# Nanobody variants against a Fibrobacter zinc/iron-chelating domain-containing protein

The target is a zinc/iron-chelating domain-containing protein from Fibrobacter: MESYREYFPTKAFRVAEMRLATLLRAERDRLDAIAASLGRESAIGPDNLLEELPRIKDFTREYHRLFSEYLEAVLPQQPRPIQCRPACGNCCHHYPMSVEPFELVTLYCDLRGRNDLLDIMEACQVRSSLFSKFFETRRAEGGVPDQMDLDDYAEDKALHDYFSAWNPCPFSDKKGDCTVYPLRPVSCRMYFSETDPKFCTPEHLQTPENDSYIVYLPDSIEDAVYGISEHYALLDLPESYFGGLLAVNRFEGLIGENRE

The starting nanobody, numbered sequentially along its chain: DVQLVESGGGLVQAGGSLRLSCAASGFVFKFYDMYWGRQAPGKGREWVSGIRPGDGSTYYASSVKGRFTISRDNAKNTLYLQMNNLKPEDTALYYCATRRSRRVPGSERKVYWGQGTQVTVSS

Predicted complex (target, then binder):
Amino acid sequence: MESYREYFPTKAFRVAEMRLATLLRAERDRLDAIAASLGRESAIGPDNLLEELPRIKDFTREYHRLFSEYLEAVLPQQPRPIQCRPACGNCCHHYPMSVEPFELVTLYCDLRGRNDLLDIMEACQVRSSLFSKFFETRRAEGGVPDQMDLDDYAEDKALHDYFSAWNPCPFSDKKGDCTVYPLRPVSCRMYFSETDPKFCTPEHLQTPENDSYIVYLPDSIEDAVYGISEHYALLDLPESYFGGLLAVNRFEGLIGENRE
Amino acid sequence: DVQLVESGGGLVQAGGSLRLSCAASGFVFKFYDMYWGRQAPGKGREWVSGIRPGDGSTYYASSVKGRFTISRDNAKNTLYLQMNNLKPEDTALYYCATRRSRRVPGSERKVYWGQGTQVTVSS
Repeated sequence: MESYREYFPTKAFRVAEMRLATLLRAERDRLDAIAASLGRESAIGPDNLLEELPRIKDFTREYHRLFSEYLEAVLPQQPRPIQCRPACGNCCHHYPMSVEPFELVTLYCDLRGRNDLLDIMEACQVRSSLFSKFFETRRAEGGVPDQMDLDDYAEDKALHDYFSAWNPCPFSDKKGDCTVYPLRPVSCRMYFSETDPKFCTPEHLQTPENDSYIVYLPDSIEDAVYGISEHYALLDLPESYFGGLLAVNRFEGLIGENRE
Repeated sequence: DVQLVESGGGLVQAGGSLRLSCAASGFVFKFYDMYWGRQAPGKGREWVSGIRPGDGSTYYASSVKGRFTISRDNAKNTLYLQMNNLKPEDTALYYCATRRSRRVPGSERKVYWGQGTQVTVSS
């Protein structure tokens, strides 16, 4: 069952879509040129990551800003106002996927200056290991009913198991606020509820008391983002949030702290 | 907009062959997993076969493995299903499908379906 909402291409929507498309095309053109000059398919690798960081960070911040404007164009079209409030962290108990490499790199740069970096990395490791255990258990069960893609099926089940285990996000503070709120990946910004958020739990998510939904980007914009993310393939980053941050940590020496 | 248009269905005797095609538009075809599904009369829709973009890895339901072959032509934005040694139980409306690449936990990935093409296998 899809928790997907339809929206109408109002003038505000078209403007927001156009601004996203313009930003993404400019970045794609820049990365294509870098890849061409290096004679390879991917622009970003360990060899030039440090040099590219300022542009990656600027692009990511602008991408997130324009996503917020897109939401402002889409959410008023919904039949009821959202009930999500500050410090509600219920949807943050999901295991975030489809986190882009430029988002991971940008966020990691912010984290490496924090006093609690090691604690955060340990918490990410715990969550990543837990998800991996759920995935392997589901994959080993088999029982995929004539499904062609066992790994996709096992991943869906593991994502559900993870949410049911109800682990707080490593970036949730004691008040329930996100300590990296301005740098949250788009995947963390897509959840909304028209009902009381207390129903955004494993017990109620699929029940009539809950009317929550996901706001997706237009397909053409998602394709453009995918094309940009392919330029980071040489970093070999997983698409998951916590696993991705752990993988970016492998490049800490390249990013500068240990260069002396 | 995503558009998927199937063709190549028809009436065929048991043991015969058909080749289905799916013309895709409205998205960057080479980035997407592509699938064939089918729905027999009075039954639910089931997945038949899938093919990944990059390495082109293929997957088949056990009921069709060895008889059906999925393939894609990224230059023509076209998906194919070669169906050999057809059986009456293969009678169904056959659909081309793809899924949105972004995975958002708590929701199934959005599936885009074609209109379908009818395959009827007589004994």

Nothing here has been measured at the bench, and the structures and effects on binding are all computed predictions.

## Design 1: R103N

Consider R103N. Relative to the starting nanobody, our first parent, predicted affinity is lowered. In the parent, R103 of CDR3 forms salt bridges with the target's D152, E155 and D156, lies against M97 and L159, and hydrogen-bonds through its backbone to S98. Asparagine is short and neutral, so it probably cannot serve that acidic cluster. The variant has no reliable pose in which to check this, and we keep the parent.

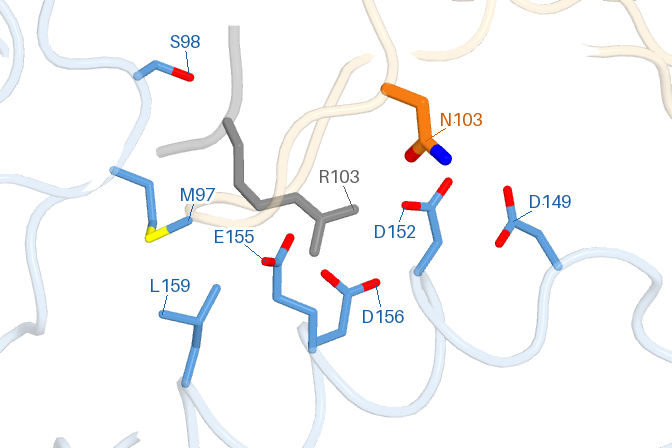
R103N laid onto the parent's pose, with the old side chain gray, the new one orange and target residues, including D152, E155 and D156, blue. Only one of the repeated predictions is pictured each time, with dashes for its possible hydrogen bonds; some don't hold up in repeat predictions, and the text doesn't count them.

## Design 2: R100L/G106N

According to the prediction, the R100L/G106N variant binds worse than the parent. Both positions are in CDR3. R100 rests on the target's Y216, hydrogen-bonds to the backbone of L217 and pairs with D219, while the binder's G106 only grazes the target. Leucine cannot make those polar contacts, and asparagine may restrict the loop. But the variant's placement is uncertain, and we cannot separate the two effects.

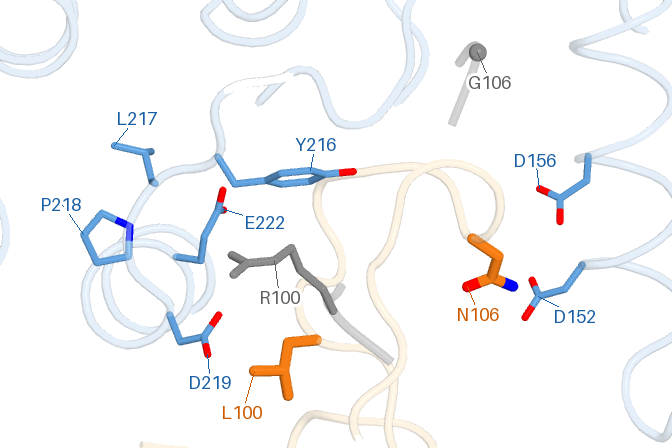
R100L/G106N laid onto the parent's pose, with target residues including Y216, L217 and D219.

## Design 3: R102L/R103T

For the R102L/R103T variant, computed affinity declines. In the parent, R102 of CDR3 forms salt bridges with the target's E100 and E222 and hydrogen-bonds to S187 and the backbone of S98. This design strips the charge from both R102 and its neighbor. We have no dependable structure, but losing adjacent arginines against such an acidic surface is a plausible cause.

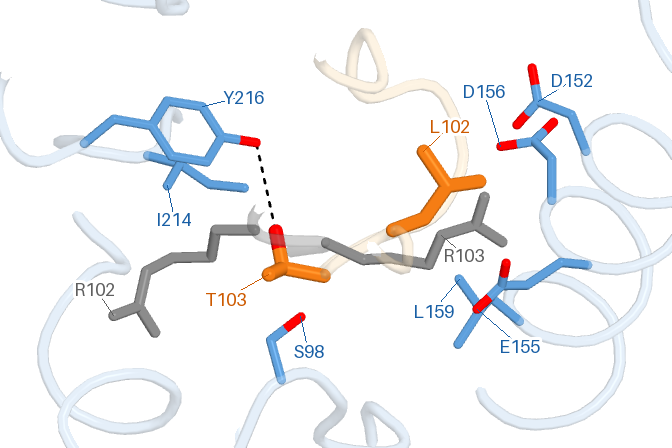
R102L/R103T, with target residues including S98, D152, E155 and D156.

## Design 4: V28I

Predicted affinity following V28I, with the parent as reference, decreases. V28, in CDR1, sits against the target's D223 and hydrogen-bonds to it through the backbone. Isoleucine adds bulk and offers a carboxylate nothing polar. Crowding is possible, but with the new pose unresolved, the contacts do not settle the cause.

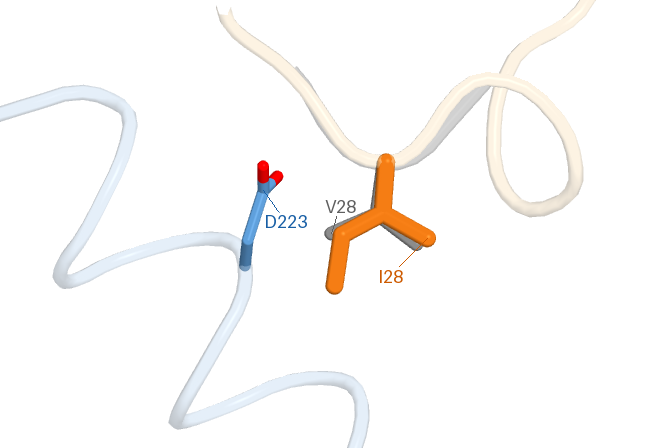
V28I laid onto the parent's pose, beside the target's D223.

## Design 5: R52H/R103Y

It seems from the prediction that R52H/R103Y is unfavorable to binding. In the parent, R52 of CDR2 pairs with the target's D149, and the binder's R103 reaches its acidic cluster. Histidine is mostly neutral and tyrosine is uncharged, so those salt bridges are probably lost. The variant cannot be placed with confidence, and neither substitution can take the blame alone.

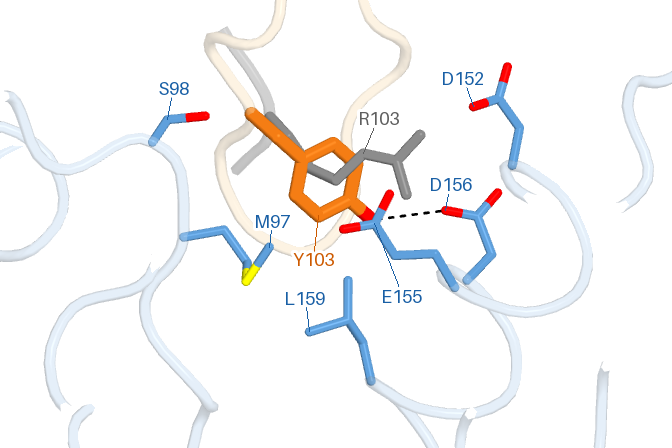
R103Y, with the target's M97, S98, D152, E155, D156 and L159.

## Design 6: V104W

The computed verdict on V104W: affinity-reducing. V104, in CDR3, nestles among the target's M190, Y191, I214 and Y216, a hydrophobic patch in a largely acidic site. Tryptophan is hydrophobic too, but may simply be too large for the space. We infer that from the parent, since the variant yields no trustworthy pose.

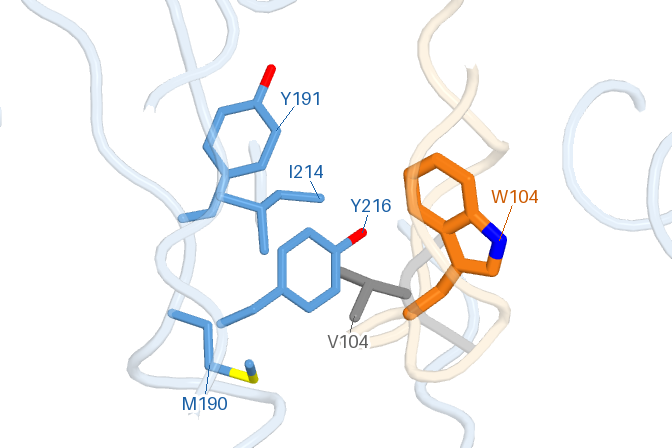
V104W, with the target's M190, Y191, I214 and Y216.

## Design 7: V28T/K110P

Consider V28T/K110P. Relative to the parent, modelled affinity is lowered. V28 touches the target's D223, and K110, late in CDR3, leans on the target's Y4. Threonine keeps roughly the shape of valine, whereas proline removes a long side chain and constrains the backbone. We lack a reliable pose, and this pair alone cannot tell us which substitution is responsible.

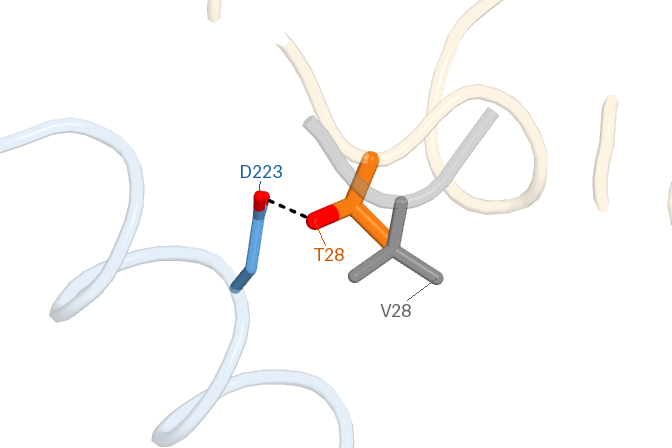
V28T, beside the target's D223.

## Design 8: F31W

The prediction has the F31W variant binding worse than the parent. F31, in CDR1, lies against Y226 and E230 on a target helix. Tryptophan preserves the aromatic character, but its wider ring may not settle as well on that surface. Where the new ring would sit remains uncertain.

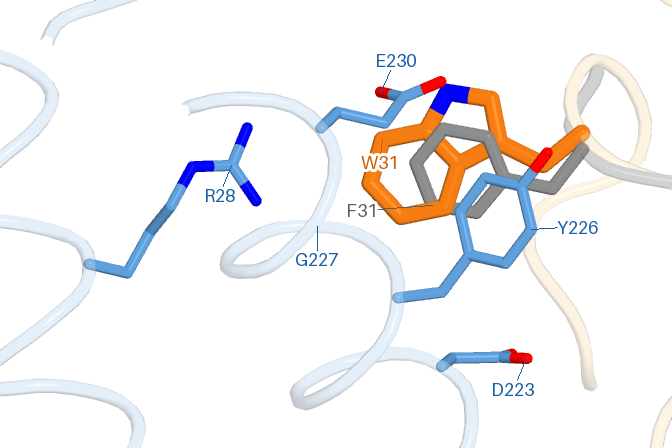
F31W laid onto the parent's pose, with target residues including Y226, G227 and E230.

## Design 9: V104A

For the V104A variant, predicted affinity declines. No firm pose emerges, but alanine would probably fall short of the hydrophobic patch that valine reaches, around the target's Y191, I214 and Y216. Since tryptophan also loses here, the position appears sensitive to size in both directions. Our parent is still the starting nanobody.

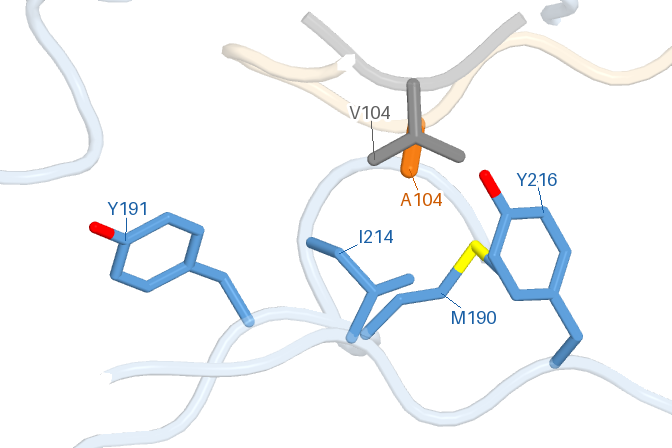
V104A, with the target's M190, Y191, I214 and Y216.

## Design 10: R52K/S107V

Following R52K/S107V, predicted affinity increases over the parent. In CDR2, lysine keeps the positive charge, while the salt bridge moves from the target's D149 to D152. In CDR3, S107 only brushes the target's I214 and Y216, whereas valine makes firmer contact with I214 and also meets the target's E2.

The gain could come from added nonpolar packing, a better-placed charge, or both. We carry both substitutions forward in the new parent.

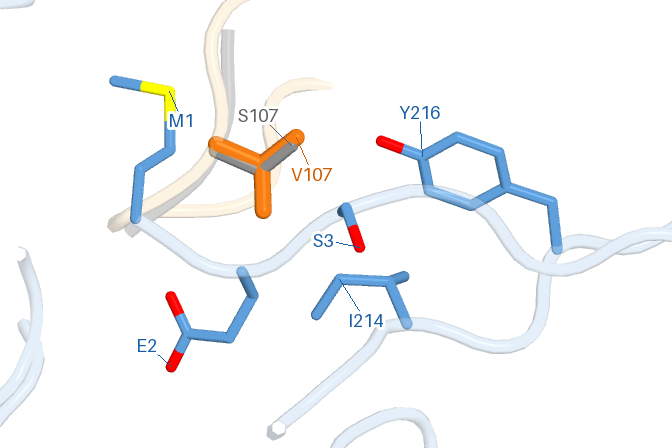
S107V, with target residues including E2, I214 and Y216.

## Design 11: S101R

It seems that S101R, placed in this parent, is favorable to predicted binding. S101 in CDR3 already touches the target's Y226. Arginine keeps that contact and extends to a salt bridge with the target's E239, which suggests that length and charge recruit an acid beyond serine's reach. Elsewhere, the binder's Y60 gains a hydrogen bond to the target's Q147, backbone to backbone. This design becomes the parent.

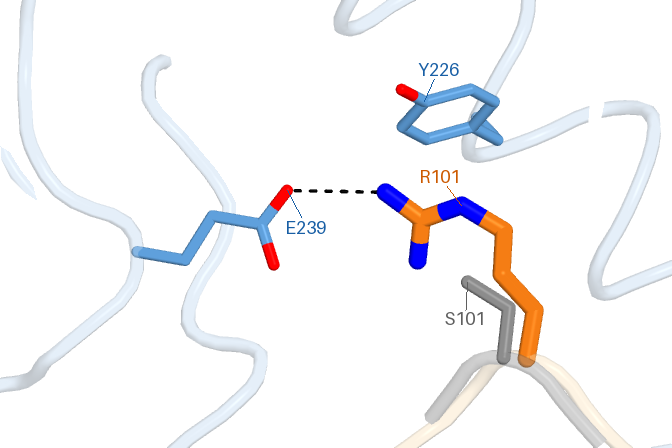
S101R, with the target's Y226 and E239.

## Design 12: F27Q/R100Y

The computed verdict on F27Q/R100Y: roughly affinity-neutral. Position 27, in CDR1, scarcely reaches the target's D223 with either side chain. At position 100, tyrosine gives up the salt bridge to the target's D219 but keeps contact with Y216, adds packing against Y4, M190 and E222, and hydrogen-bonds to E222.

Other contacts shift too. The binder's R101 trades its bridge to the target's E239 for a hydrogen bond to the backbone of E222, and the binder's Y60 loses its backbone bond. The target's D219 gains a hydrogen bond from the backbone of the binder's V2, but also a like-charged neighbor in the binder's D1. Gains and losses plausibly cancel, and the parent stays.

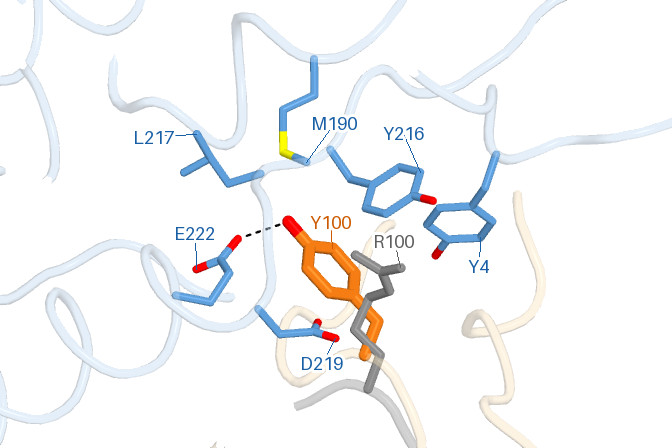
R100Y, with target residues including Y4, M190, Y216, D219 and E222.

## Design 13: R101S/R103L

Consider R101S/R103L. Relative to the parent, predicted affinity is lowered. Serine still touches the target's Y226 but loses the bridge to E239. Leucine still rests on the target's M97 and L159 and keeps the backbone bond to S98, yet the bridges to D152, E155 and D156 are gone. Farther away, the binder's S62 gains a hydrogen bond to the target's D146 as the binder's Y60 loses its own. With packing largely preserved, lost charge is the likely explanation, though we cannot apportion it.

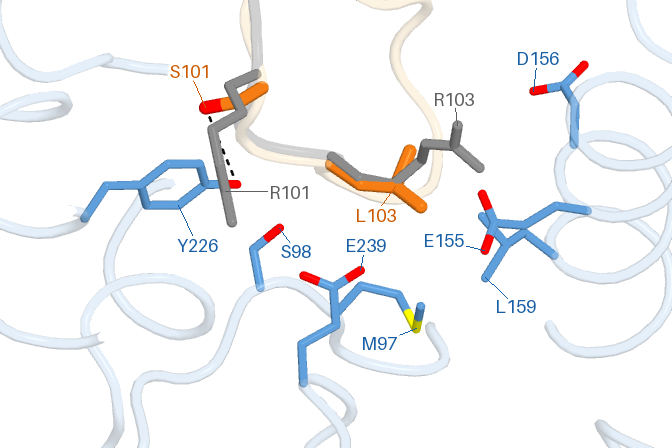
R101S/R103L, with target residues including M97, E155, D156, Y226 and E239.

## Design 14: V28T

According to the prediction, the V28T variant binds better than the parent. Threonine keeps the backbone hydrogen bond to the target's D223 and adds one from its side chain. A hydroxyl in place of a methyl plausibly suits the carboxylate without needing the extra room that isoleucine would. Meanwhile, the binder's Y112 gains packing on the target's D219, its Y32 loses packing on the target's D223, and its Y60 loses the backbone bond.

This becomes the parent. It also points to K110P as the likelier culprit in design 7, although the background there is different.

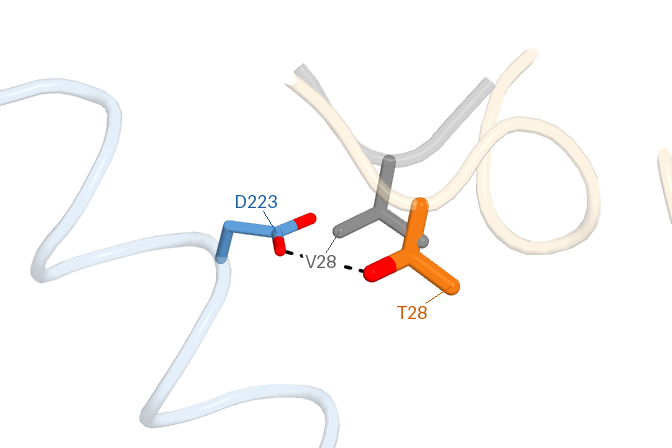
V28T, with the target's D223.

## Design 15: R103L

For the R103L variant, predicted affinity declines steeply. The salt bridges to the target's D152, E155 and D156 disappear, and this time leucine also leaves the target's M97 and L159 for M190 and Y216. Its backbone bonds to the target's S98 and S187, and the binder's R100 gains a bridge to the target's E222, but these evidently do not compensate. Together with R103N, this argues that the position needs a long, positively charged side chain.

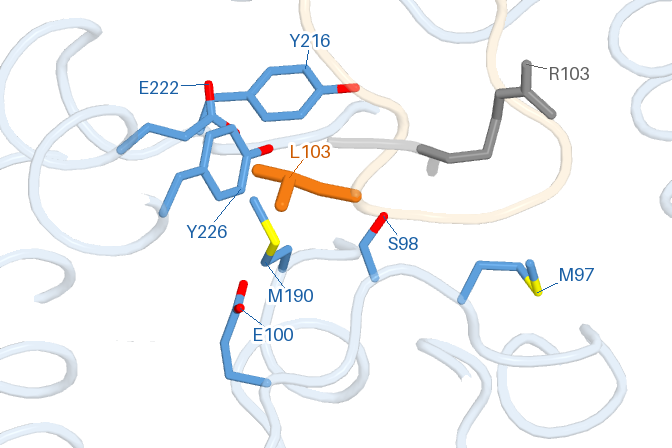
R103L, with target residues including M97, S98, M190 and Y216.

## Design 16: R101S

Computed affinity following R101S, with the parent as reference, decreases. In this parent, R101 pairs with both E230 and E239 of the target. Serine retains only the contact with the target's Y226, and added packing between the binder's R103 and the target's E155 does not make up the difference. The result mirrors design 11 and supports a role for charge here.

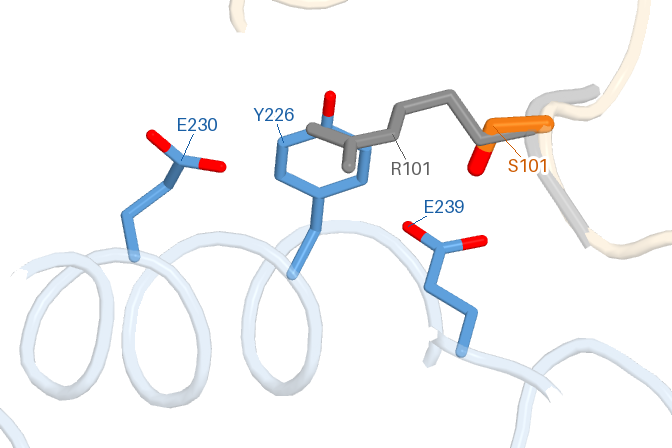
R101S, with the target's Y226, E230 and E239.

## Design 17: T28D

It seems that T28D, placed in the parent, is unfavorable to modelled binding. The backbone hydrogen bond to the target's D223 survives, but the side-chain bond is lost. A charged aspartate cannot donate that bond and probably repels D223, so polarity alone does not appear to be enough. We keep threonine.

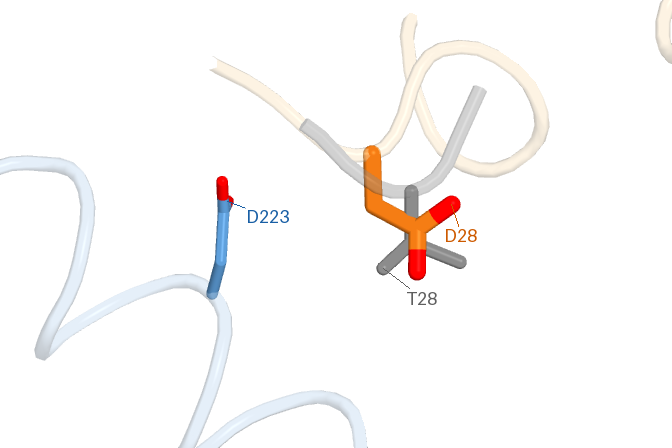
T28D, beside the target's D223.

## V28T/R52K/S101R/S107V: what the predictions favor

The best overall is design 14, carrying V28T/R52K/S101R/S107V. It is predicted to bind far better than the starting nanobody, with moderate confidence in the modelled interface.

Its sequence is: DVQLVESGGGLVQAGGSLRLSCAASGFTFKFYDMYWGRQAPGKGREWVSGIKPGDGSTYYASSVKGRFTISRDNAKNTLYLQMNNLKPEDTALYYCATRRRRRVPGVERKVYWGQGTQVTVSS

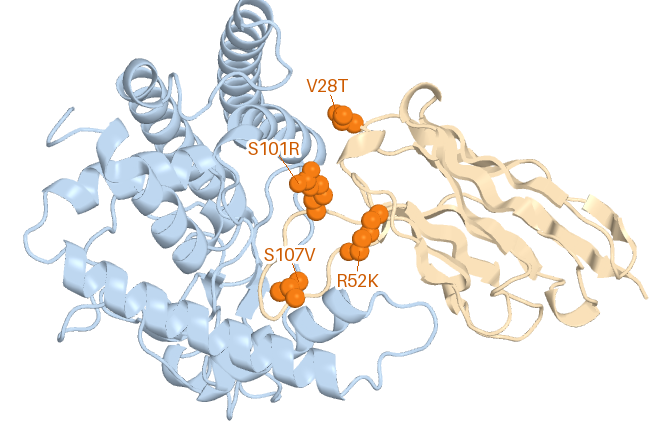
The whole final complex, with the target pale blue, the binder pale orange and the side chains that differ from the start as orange spheres.

So what does this target want? Above all, the predictions favor long, positive side chains in CDR3, facing its acids. The clearest cases are the binder's R103, against the target's D152, E155 and D156, and the binder's R101, against the target's E230 and E239. The binder's R102 is well connected too, though it is never changed alone. Position 100 looks more flexible, since tyrosine, accompanied by F27Q, does about as well as arginine.

Around those charges, the predictions favor a close fit: valine at binder position 104 on the hydrophobic patch, phenylalanine at 31 against the helix, and a small hydrogen-bond donor, threonine, at 28. Lysine at 52 and valine at 107 are favored as a pair.

They disfavor removing the charge at 101 or 103, adding bulk at 28, 31 or 104, shrinking 104, and probably placing proline at 110. They also disfavor answering the target's D223 with an acid of the binder's own.